# Substitutions in a nanobody against a mycobacterial TrmB-domain protein

The target was the transcription regulator TrmB N-terminal domain-containing protein from an unclassified Mycobacterium.

Target sequence: MSVNGLSPQDIAMAVLCCADGPLSTRALTERINVNREPVLTHERVYDALLELHRRGLVERRKSGRQAYWHVDYWQADAYWESVDRDAQVEVGDSH

Starting nanobody, numbered sequentially along its chain: DVQLQASGGGSVQAGGSLRLSCVASQNVNIFYLLGWYRQVPGSQRERVALIYRGNTRYAGSVEGRFTISRDNAKNSIYLQMNNLKPEDSAVYYCRATNNRFYWGQGTQVTVSS

Co-folded model of the target and the binder:
Amino acid sequence: MSVNGLSPQDIAMAVLCCADGPLSTRALTERINVNREPVLTHERVYDALLELHRRGLVERRKSGRQAYWHVDYWQADAYWESVDRDAQVEVGDSH
Amino acid sequence: DVQLQASGGGSVQAGGSLRLSCVASQNVNIFYLLGWYRQVPGSQRERVALIYRGNTRYAGSVEGRFTISRDNAKNSIYLQMNNLKPEDSAVYYCRATNNRFYWGQGTQVTVSS
């Protein structure tokens, strides 16, 4: 994980959480790289997705020759709580 | 900023039903995850039900008895609670999530035997 920024895993999670449905690795990579420098390669995105899958945070579904990824939103809810997001966005959130 | 107002709590005998409502001050379609949580004094708040783009999931203890739904036209989410049990007694909270967490005020549900 980069000391100065979000990891490829965190970036992939953020994009997948906001998507309207499952995304192929290619579609996810394209969305991640909109207005991003340096770009993340397809290989780096795929490695991040495999790790997220190992952690149970995303599911993989094959459709034809493509793997499609979507968030396990039950697990993602717990993930974002553990990242202490409320402390970064709003000081003093009692809940 | 977003405000959430939860209502619909009350007292009911075991086997009864209640419907909780949560009205958002902004269009609920800006949130990717909406949910209901509950808390008994002295315990951690627990997830009860989540809805994500029309997909729903429930805590095992309430599955088959509770139904979460949303009405985008009314900027609301609901929790239909059927076949209530004394262990369902708690303060219930709604939550909406985008880049931040937004919590409603609690509404008390009390189920007596």
């Amino acid at each position: 994980m980069s000391v100065n920024g979000l990891s490829p895993q965190d970036i992939a999670m953020a994009v997948l959480c906001c998507a309207d449905g499952p995304l192929s690795t290619r579609a996810l990579t394209e969305r991640i790289n909109v207005n991003r420098e340096p770009v993340l390669t397809h290989e780096r995105v795929y490695d991040a997705l495999l790790e997220l899958h190992r952690r149970g945070l995303v599911e993989r579904r094959k459709s034809g020759r493509q793997a499609y990824w979507h968030v396990d939103y039950w697990q993602a809810d717990a993930y974002w709580e553990s990242v202490d997001r409320d402390a970064q966005v709003e000081v003093g959130d009692s809940h | 900023d977003v405000q959430l107002q939860a209502s619909g709590g009350g007292s009911v005998q075991a086997g009864g039903s209640l419907r909780l409502s949560c009205v958002a001050s902004q269009n609920v379609n800006i949130f990717y995850l909406l949910g209901w949580y509950r808390q008994v004094p002295g315990s951690q708040r627990e997830r009860v039900a989540l809805i994500y783009r029309g997909n729903t999931r429930y805590a095992g203890s309430v599955e088959g008895r509770f139904t979460i739904s949303r009405d985008n036209a009314k900027n609301s989410i609901y929790l239909q609670m059927n076949n209530l049990k004394p262990e369902d007694s708690a303060v219930y909270y709604c939550r909406a999530t985008n880049n931040r967490f937004y919590w409603g005020q609690g509404t008390q549900v009390t189920v007596s035997s």

All structures and binding changes here were predicted by computation, and none was confirmed by measurement.

## 1. L33Y

Binder Leu33, in CDR1, had no assignable partners because the starting nanobody lacked a reliable pose. With L33Y, the binder was predicted to grip the target about the same. Its placement remained uncertain, and the starting design stayed the current lead.

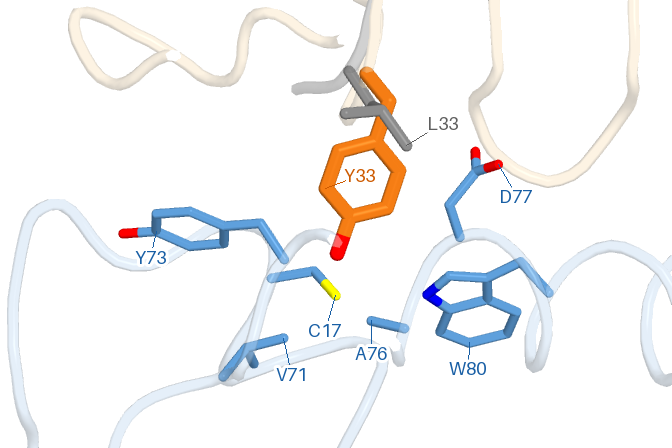
L33Y near target Tyr73, Asp77 and Trp80, with the old side chain gray, the new one orange and target residues blue. Here and below, any dashes link polar atoms that lie close in one sampled model; the text goes by what most predictions agree on, which may be fewer bonds.

## 2. N99K

Binder Asn99, in CDR3, likewise had no known partner. From what the model said, N99K likely had no effect on binding. The added positive charge did not settle the pose and was dropped.

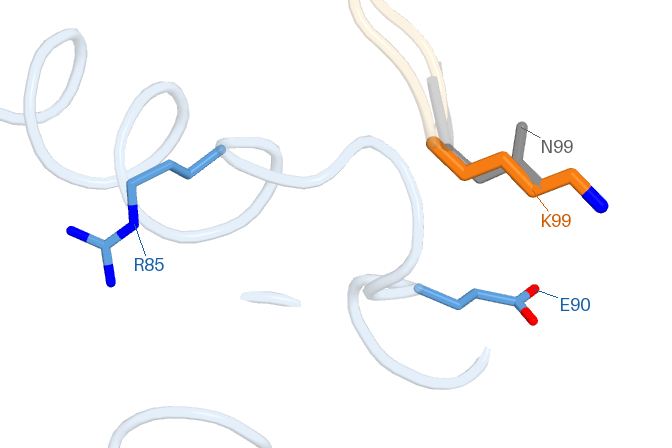
N99K with target Arg85 and Glu90.

## 3. Y32W

This substitution enlarged the ring of binder Tyr32 in CDR1. The sequence containing Y32W bound with essentially unchanged predicted tightness. Extra aromatic surface here apparently could not anchor the nanobody, and tyrosine stayed.

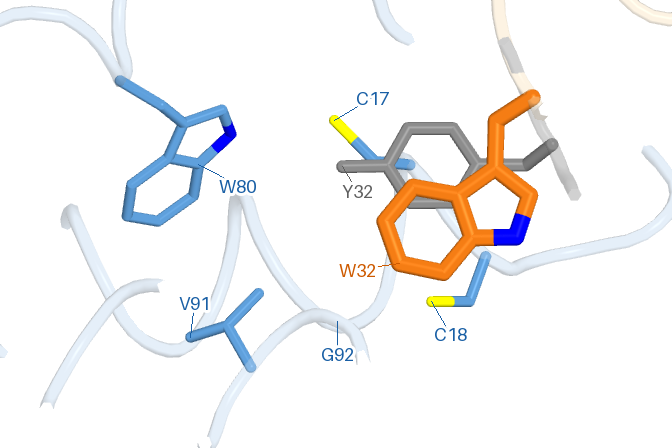
Y32W with target Cys17, Cys18 and Trp80.

## 4. Y52L+R95K

Binder Tyr52 in CDR2 lost its ring, and Arg95 in CDR3 became lysine. Y52L+R95K yielded a looser binder in the prediction and was discarded. With neither design reliably placed, contacts could not explain why.

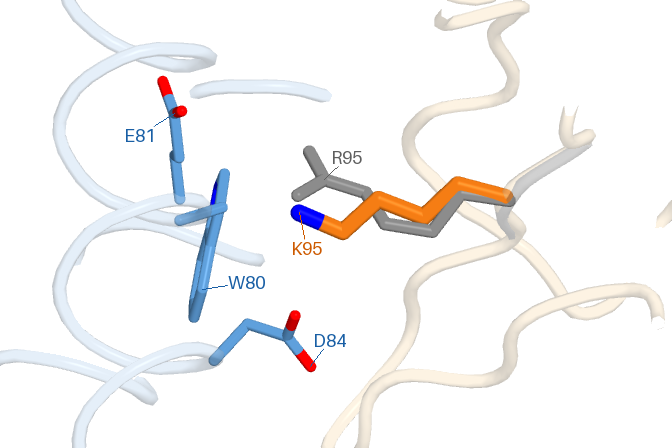
R95K with target Trp80, Glu81 and Asp84, the old binder laid onto the new pose.

## 5. L33I+R57L+R95F+N99M

This mutant swapped binder Leu33 for its isomer and made Arg57, Arg95 and Asn99 hydrophobic. With these substitutions in place, predicted binding fell. No dependable interface emerged to interpret, and the current lead stood.

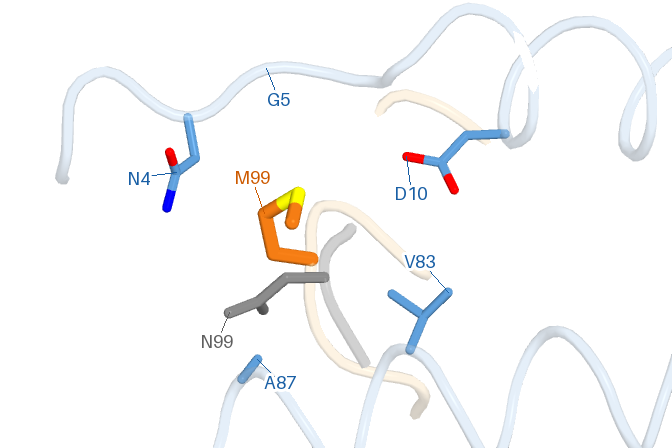
N99M with target Asp10, Val83 and Ala87, the old binder laid onto the new pose.

## 6. T97R

Binder Thr97, a short CDR3 residue without established contacts, became arginine. The modelled interface after T97R was plausibly more stable, and this mutant became the current lead.

A defined pose appeared, with Arg97 lying against target Trp80 and forming a salt bridge to Asp84. Arginine probably suited this spot because its long, flat-tipped side chain can cover a ring while reaching a carboxylate.

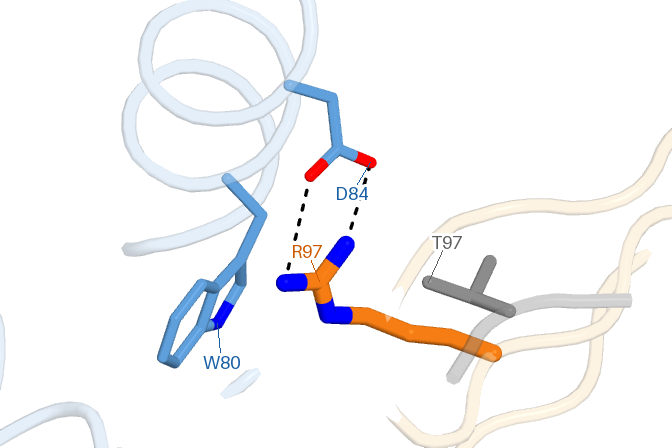
T97R with target Trp80 and Asp84.

## 7. R53Y+R95K+R100P+F101Y

Binder Arg53 had hydrogen-bonded to the backbone of target Cys18 and Ala19, and Arg95 had paired with target Asp77 and Glu81. Binder Arg100 had grazed target Asp84, while Phe101 had contacted target Trp80 and Glu81 and bonded through its own backbone to Asp84.

With all four substitutions, the binder was predicted to grip worse than the current lead. The pose became uncertain, perhaps through disrupted polar contacts or proline's constraint on CDR3.

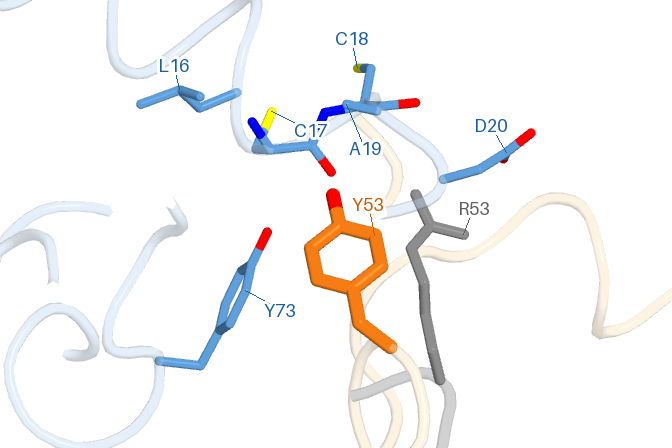
R53Y laid onto the earlier pose, with target Cys18, Ala19 and Asp20.

## 8. L33Y+N99L+F101A

Binder Leu33 had touched target Tyr73, Asn99 had lacked a steady partner, and Phe101 had rested on target Trp80 and Glu81. From what the model said, L33Y+N99L+F101A likely enhanced binding, and all three were carried forward.

Tyr33 spanned target Tyr73, Asp77 and Trp80, hydrogen-bonding to Asp77, and binder Tyr32 gained contact with Trp80. Leu99 remained unengaged, and Ala101 only brushed target Asp84. L33Y had been neutral in the starting design, so any benefit from its ring and hydroxyl probably depended on Arg97 or the accompanying substitutions.

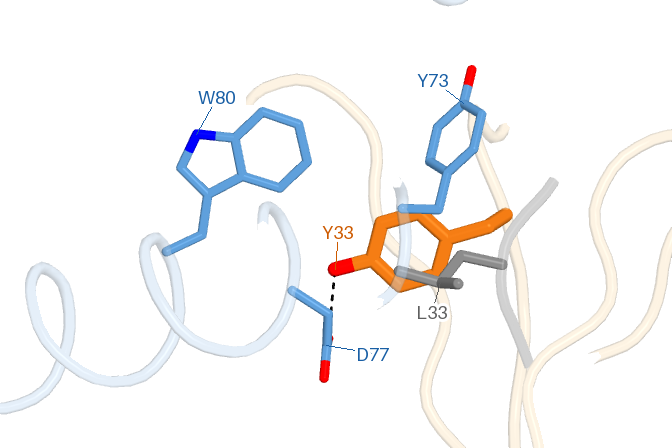
L33Y with target Tyr73, Asp77 and Trp80.

## 9. Y33N+L50V

Binder Tyr33 had covered target Tyr73, Asp77 and Trp80, and Leu50 in CDR2 had met target Trp74 and Asp77. The sequence containing Y33N+L50V was predicted to bind far more loosely. It lost its defined pose, possibly because the shorter side chains could not reach the target helix.

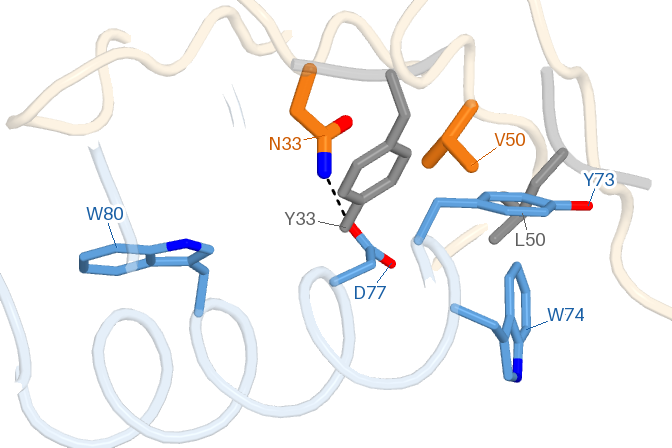
Y33N+L50V with target Tyr73, Trp74, Asp77 and Trp80.

## 10. Y32S+L50F+Y52R

Binder Tyr32 had nestled against target Ala14, Cys17, Cys18 and Trp80, Leu50 against Trp74 and Asp77, and Tyr52 against Tyr73. These substitutions yielded a much looser binder in the model. No reliable placement survived; removing two packing rings or crowding position 50 could have been responsible.

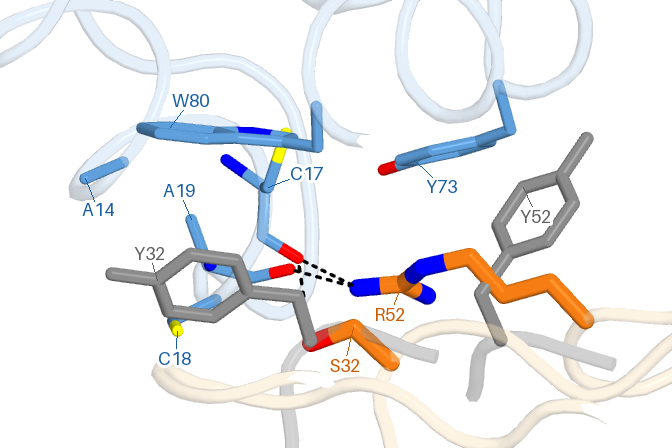
Y32S and Y52R with target Ala14, Cys17, Cys18, Tyr73 and Trp80.

## 11. R53L

Binder Arg53, in CDR2, had bonded to the backbone of target Cys18 and formed a salt bridge with Asp20. With R53L in place, computed binding fell sharply. The pose became unreliable, suggesting that leucine surrendered both polar interactions without supplying enough packing in exchange.

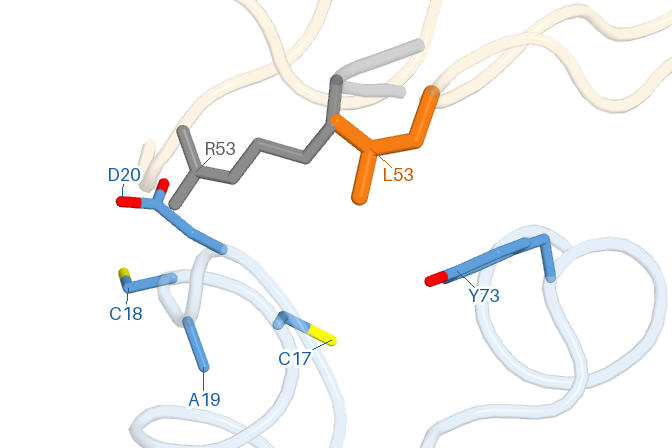
R53L with target Cys18, Ala19 and Asp20.

## 12. Y33M+R95F

Binder Tyr33 had hydrogen-bonded to target Asp77, and Arg95 had bridged target Asp77 and Glu81. The modelled interface after Y33M+R95F was plausibly far less stable. New contacts could not be assigned, but two nonpolar replacements would probably leave those carboxylates poorly partnered.

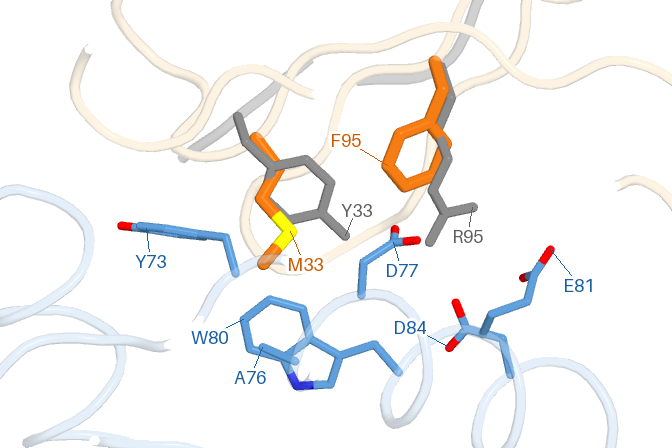
Y33M+R95F laid onto the earlier pose, with target Asp77, Trp80 and Glu81.

## 13. Y32R

Binder Tyr32 had covered target Ala14, Cys17, Cys18 and Trp80. With Y32R, the binder was expected to grip worse, so mutant 8 remained the current lead.

Arg32 touched only target Cys18, bonding to its backbone, and binder Tyr33 lost its Asp77 hydrogen bond and Trp80 packing. Binder Leu50 and Asn55 reached target Tyr73, and Arg97 paired with target Glu81, but these gains apparently could not replace a ring on the nonpolar patch.

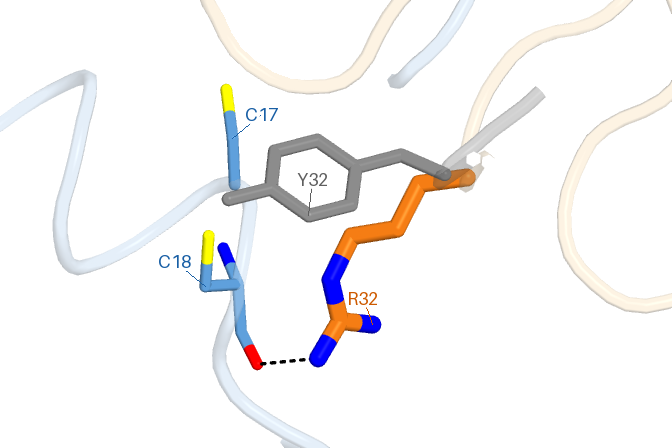
Y32R with target Cys17 and Cys18, the old binder laid onto the new pose.

## 14. Y32F+R53N

Binder Tyr32 had occupied that same patch, while Arg53 had held target Cys18 and Asp20. From what the model said, Y32F+R53N likely enhanced binding, making it the current lead.

Phe32 kept tyrosine's packing partners, suggesting that the hydroxyl was dispensable. Asn53 gave up the salt bridge but bonded to the backbone of target Ala19. Binder Leu50 shifted from target Asp77 to Tyr73, Arg97 added a salt bridge to target Glu81, and Leu99 reached target Trp80. Neither substitution was tested alone.

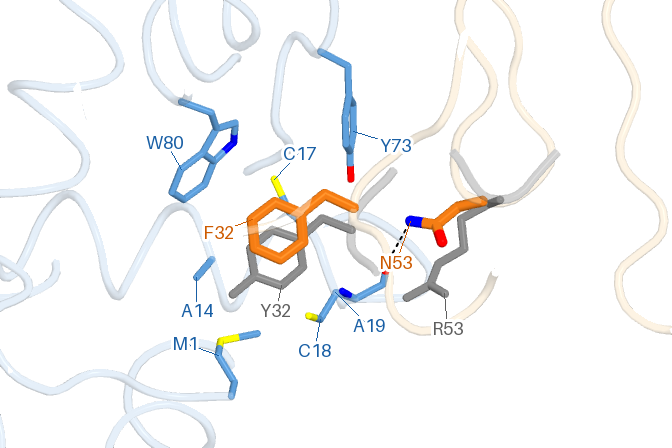
Y32F+R53N with target Ala14, Cys17, Cys18, Ala19 and Trp80.

## 15. F32I+L50V+R95K+N98M

Binder Phe32 had covered the nonpolar patch, and Leu50 had touched target Tyr73 and Trp74. Binder Arg95 had paired with target Asp77 and Glu81, while Asn98 had skimmed target Trp80. The sequence containing these substitutions bound far more loosely in the prediction. Its placement was unresolved, perhaps reflecting reduced packing and lysine's poorer ability to bridge two carboxylates.

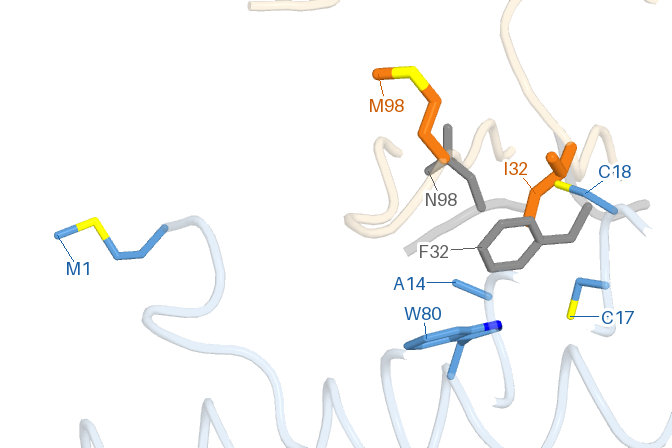
F32I and N98M with target Ala14, Cys17, Cys18 and Trp80.

## 16. F32Y+R97K

Binder Phe32 had sat on the nonpolar patch, and Arg97 had engaged target Trp80, Glu81 and Asp84. F32Y+R97K yielded a far looser predicted binder, without a trustworthy pose. Because Tyr32 had served in an earlier lead, losing arginine's guanidinium group seemed the likelier cause, although it was not isolated.

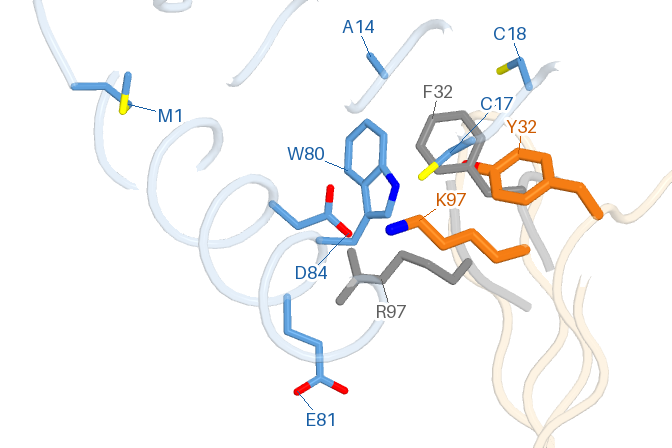
F32Y+R97K with target Cys18, Trp80, Glu81 and Asp84.

## 17. L34M+N53F+T56A+R57D

Binder Leu34 and Thr56 had lacked steady contacts. Asn53 had bonded to target Ala19, and Arg57 had paired with target Asp72 while leaning on Trp74. With these substitutions in place, predicted binding rose, and all four entered the current lead.

Phe53 lay across target Cys18, Ala19 and Asp20; its broad ring may have compensated for lost polar bonding where leucine had not. Asp57 retained contact with target Trp74 without the salt bridge, while Met34 and Ala56 stayed unengaged. Individual contributions remained unknown.

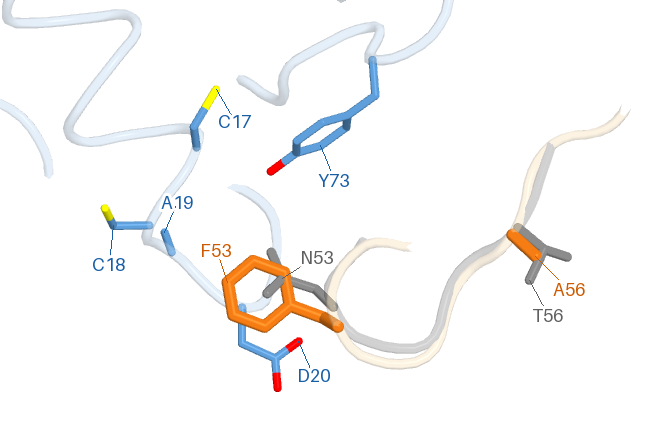
N53F and T56A with target Cys18, Ala19, Asp20 and Tyr73.

## 18. Y33R+L50H+F53R+N98F

Binder Tyr33 and Leu50 had lined the target helix around Tyr73, Phe53 had covered target Cys18 through Asp20, and Asn98 had lacked a steady partner. The computed interface after these substitutions was plausibly much less stable, with no settled pose. Since Arg53 had been accommodated earlier, disrupted packing at binder positions 33 and 50 was a reasonable suspect.

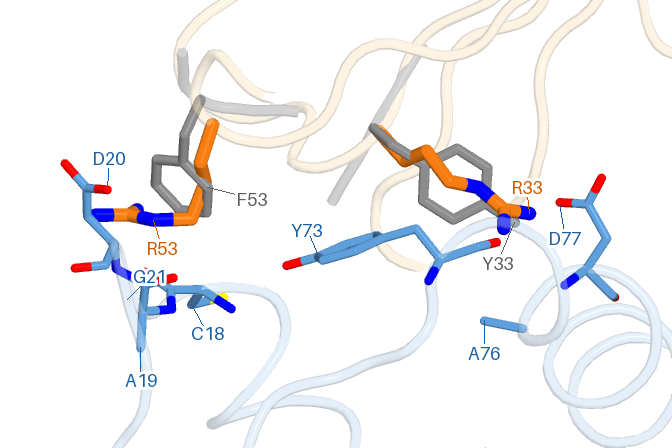
Y33R and F53R laid onto the earlier pose, with target Cys18, Asp20, Tyr73 and Asp77.

## 19. Y52M+L99R

Binder Tyr52 had rested on target Tyr73, and Leu99 on target Trp80. With Y52M+L99R, the binder was predicted to grip far worse and was not kept. It could no longer be placed reliably, possibly because packing against both target rings suffered.

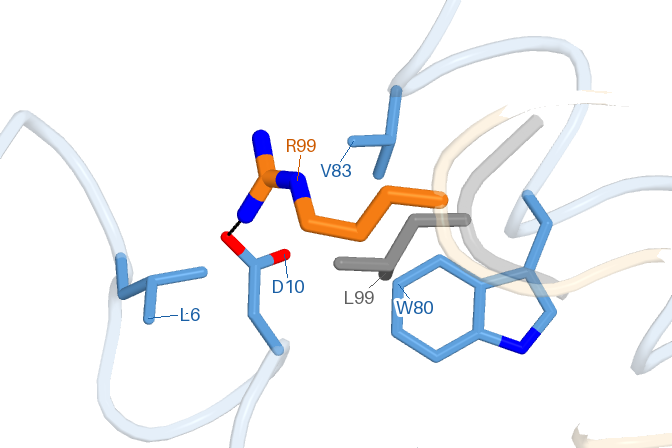
L99R with target Leu6, Asp10, Trp80 and Val83.

## What the predictions favored

Mutant 17 was the best design overall, with predicted binding far better than the start and a confidently modelled interface. It carried Y32F+L33Y+L34M+R53F+T56A+R57D+T97R+N99L+F101A.

Final sequence: DVQLQASGGGSVQAGGSLRLSCVASQNVNIFFYMGWYRQVPGSQRERVALIYFGNADYAGSVEGRFTISRDNAKNSIYLQMNNLKPEDSAVYYCRARNLRAYWGQGTQVTVSS

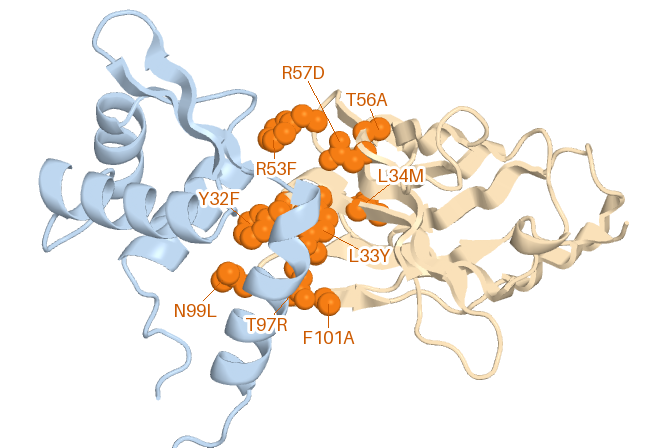
The final complex, with the target pale blue, the binder pale orange and side chains differing from the start as orange spheres.

The predictions favored arginines at binder positions 95 and 97, facing the acidic stripe of target Asp77, Glu81 and Asp84. T97R was the only improvement traced to a single substitution. Binder framework residues Tyr37 and Arg47 also engaged Asp77, and the backbone of Ala101 bonded to Asp84.

Around these charges, the model preferred rings and nonpolar packing: binder Phe32 on target Ala14, Cys17, Cys18 and Trp80, and binder Tyr33 between target Tyr73 and Trp80, hydrogen-bonded to Asp77. Binder Leu50, Tyr52 and Leu99 further covered the target's aromatic side chains. Binder position 53 could meet the target loop through polar bonds from arginine or asparagine, or through phenylalanine packing, as in the best design.

Leucine at 53 and arginine at 32 were each disfavored alone. Evidence from combined substitutions also argued against replacing Arg95 or Arg97, even with lysine, and against removing the rings at binder positions 32, 33 and 52.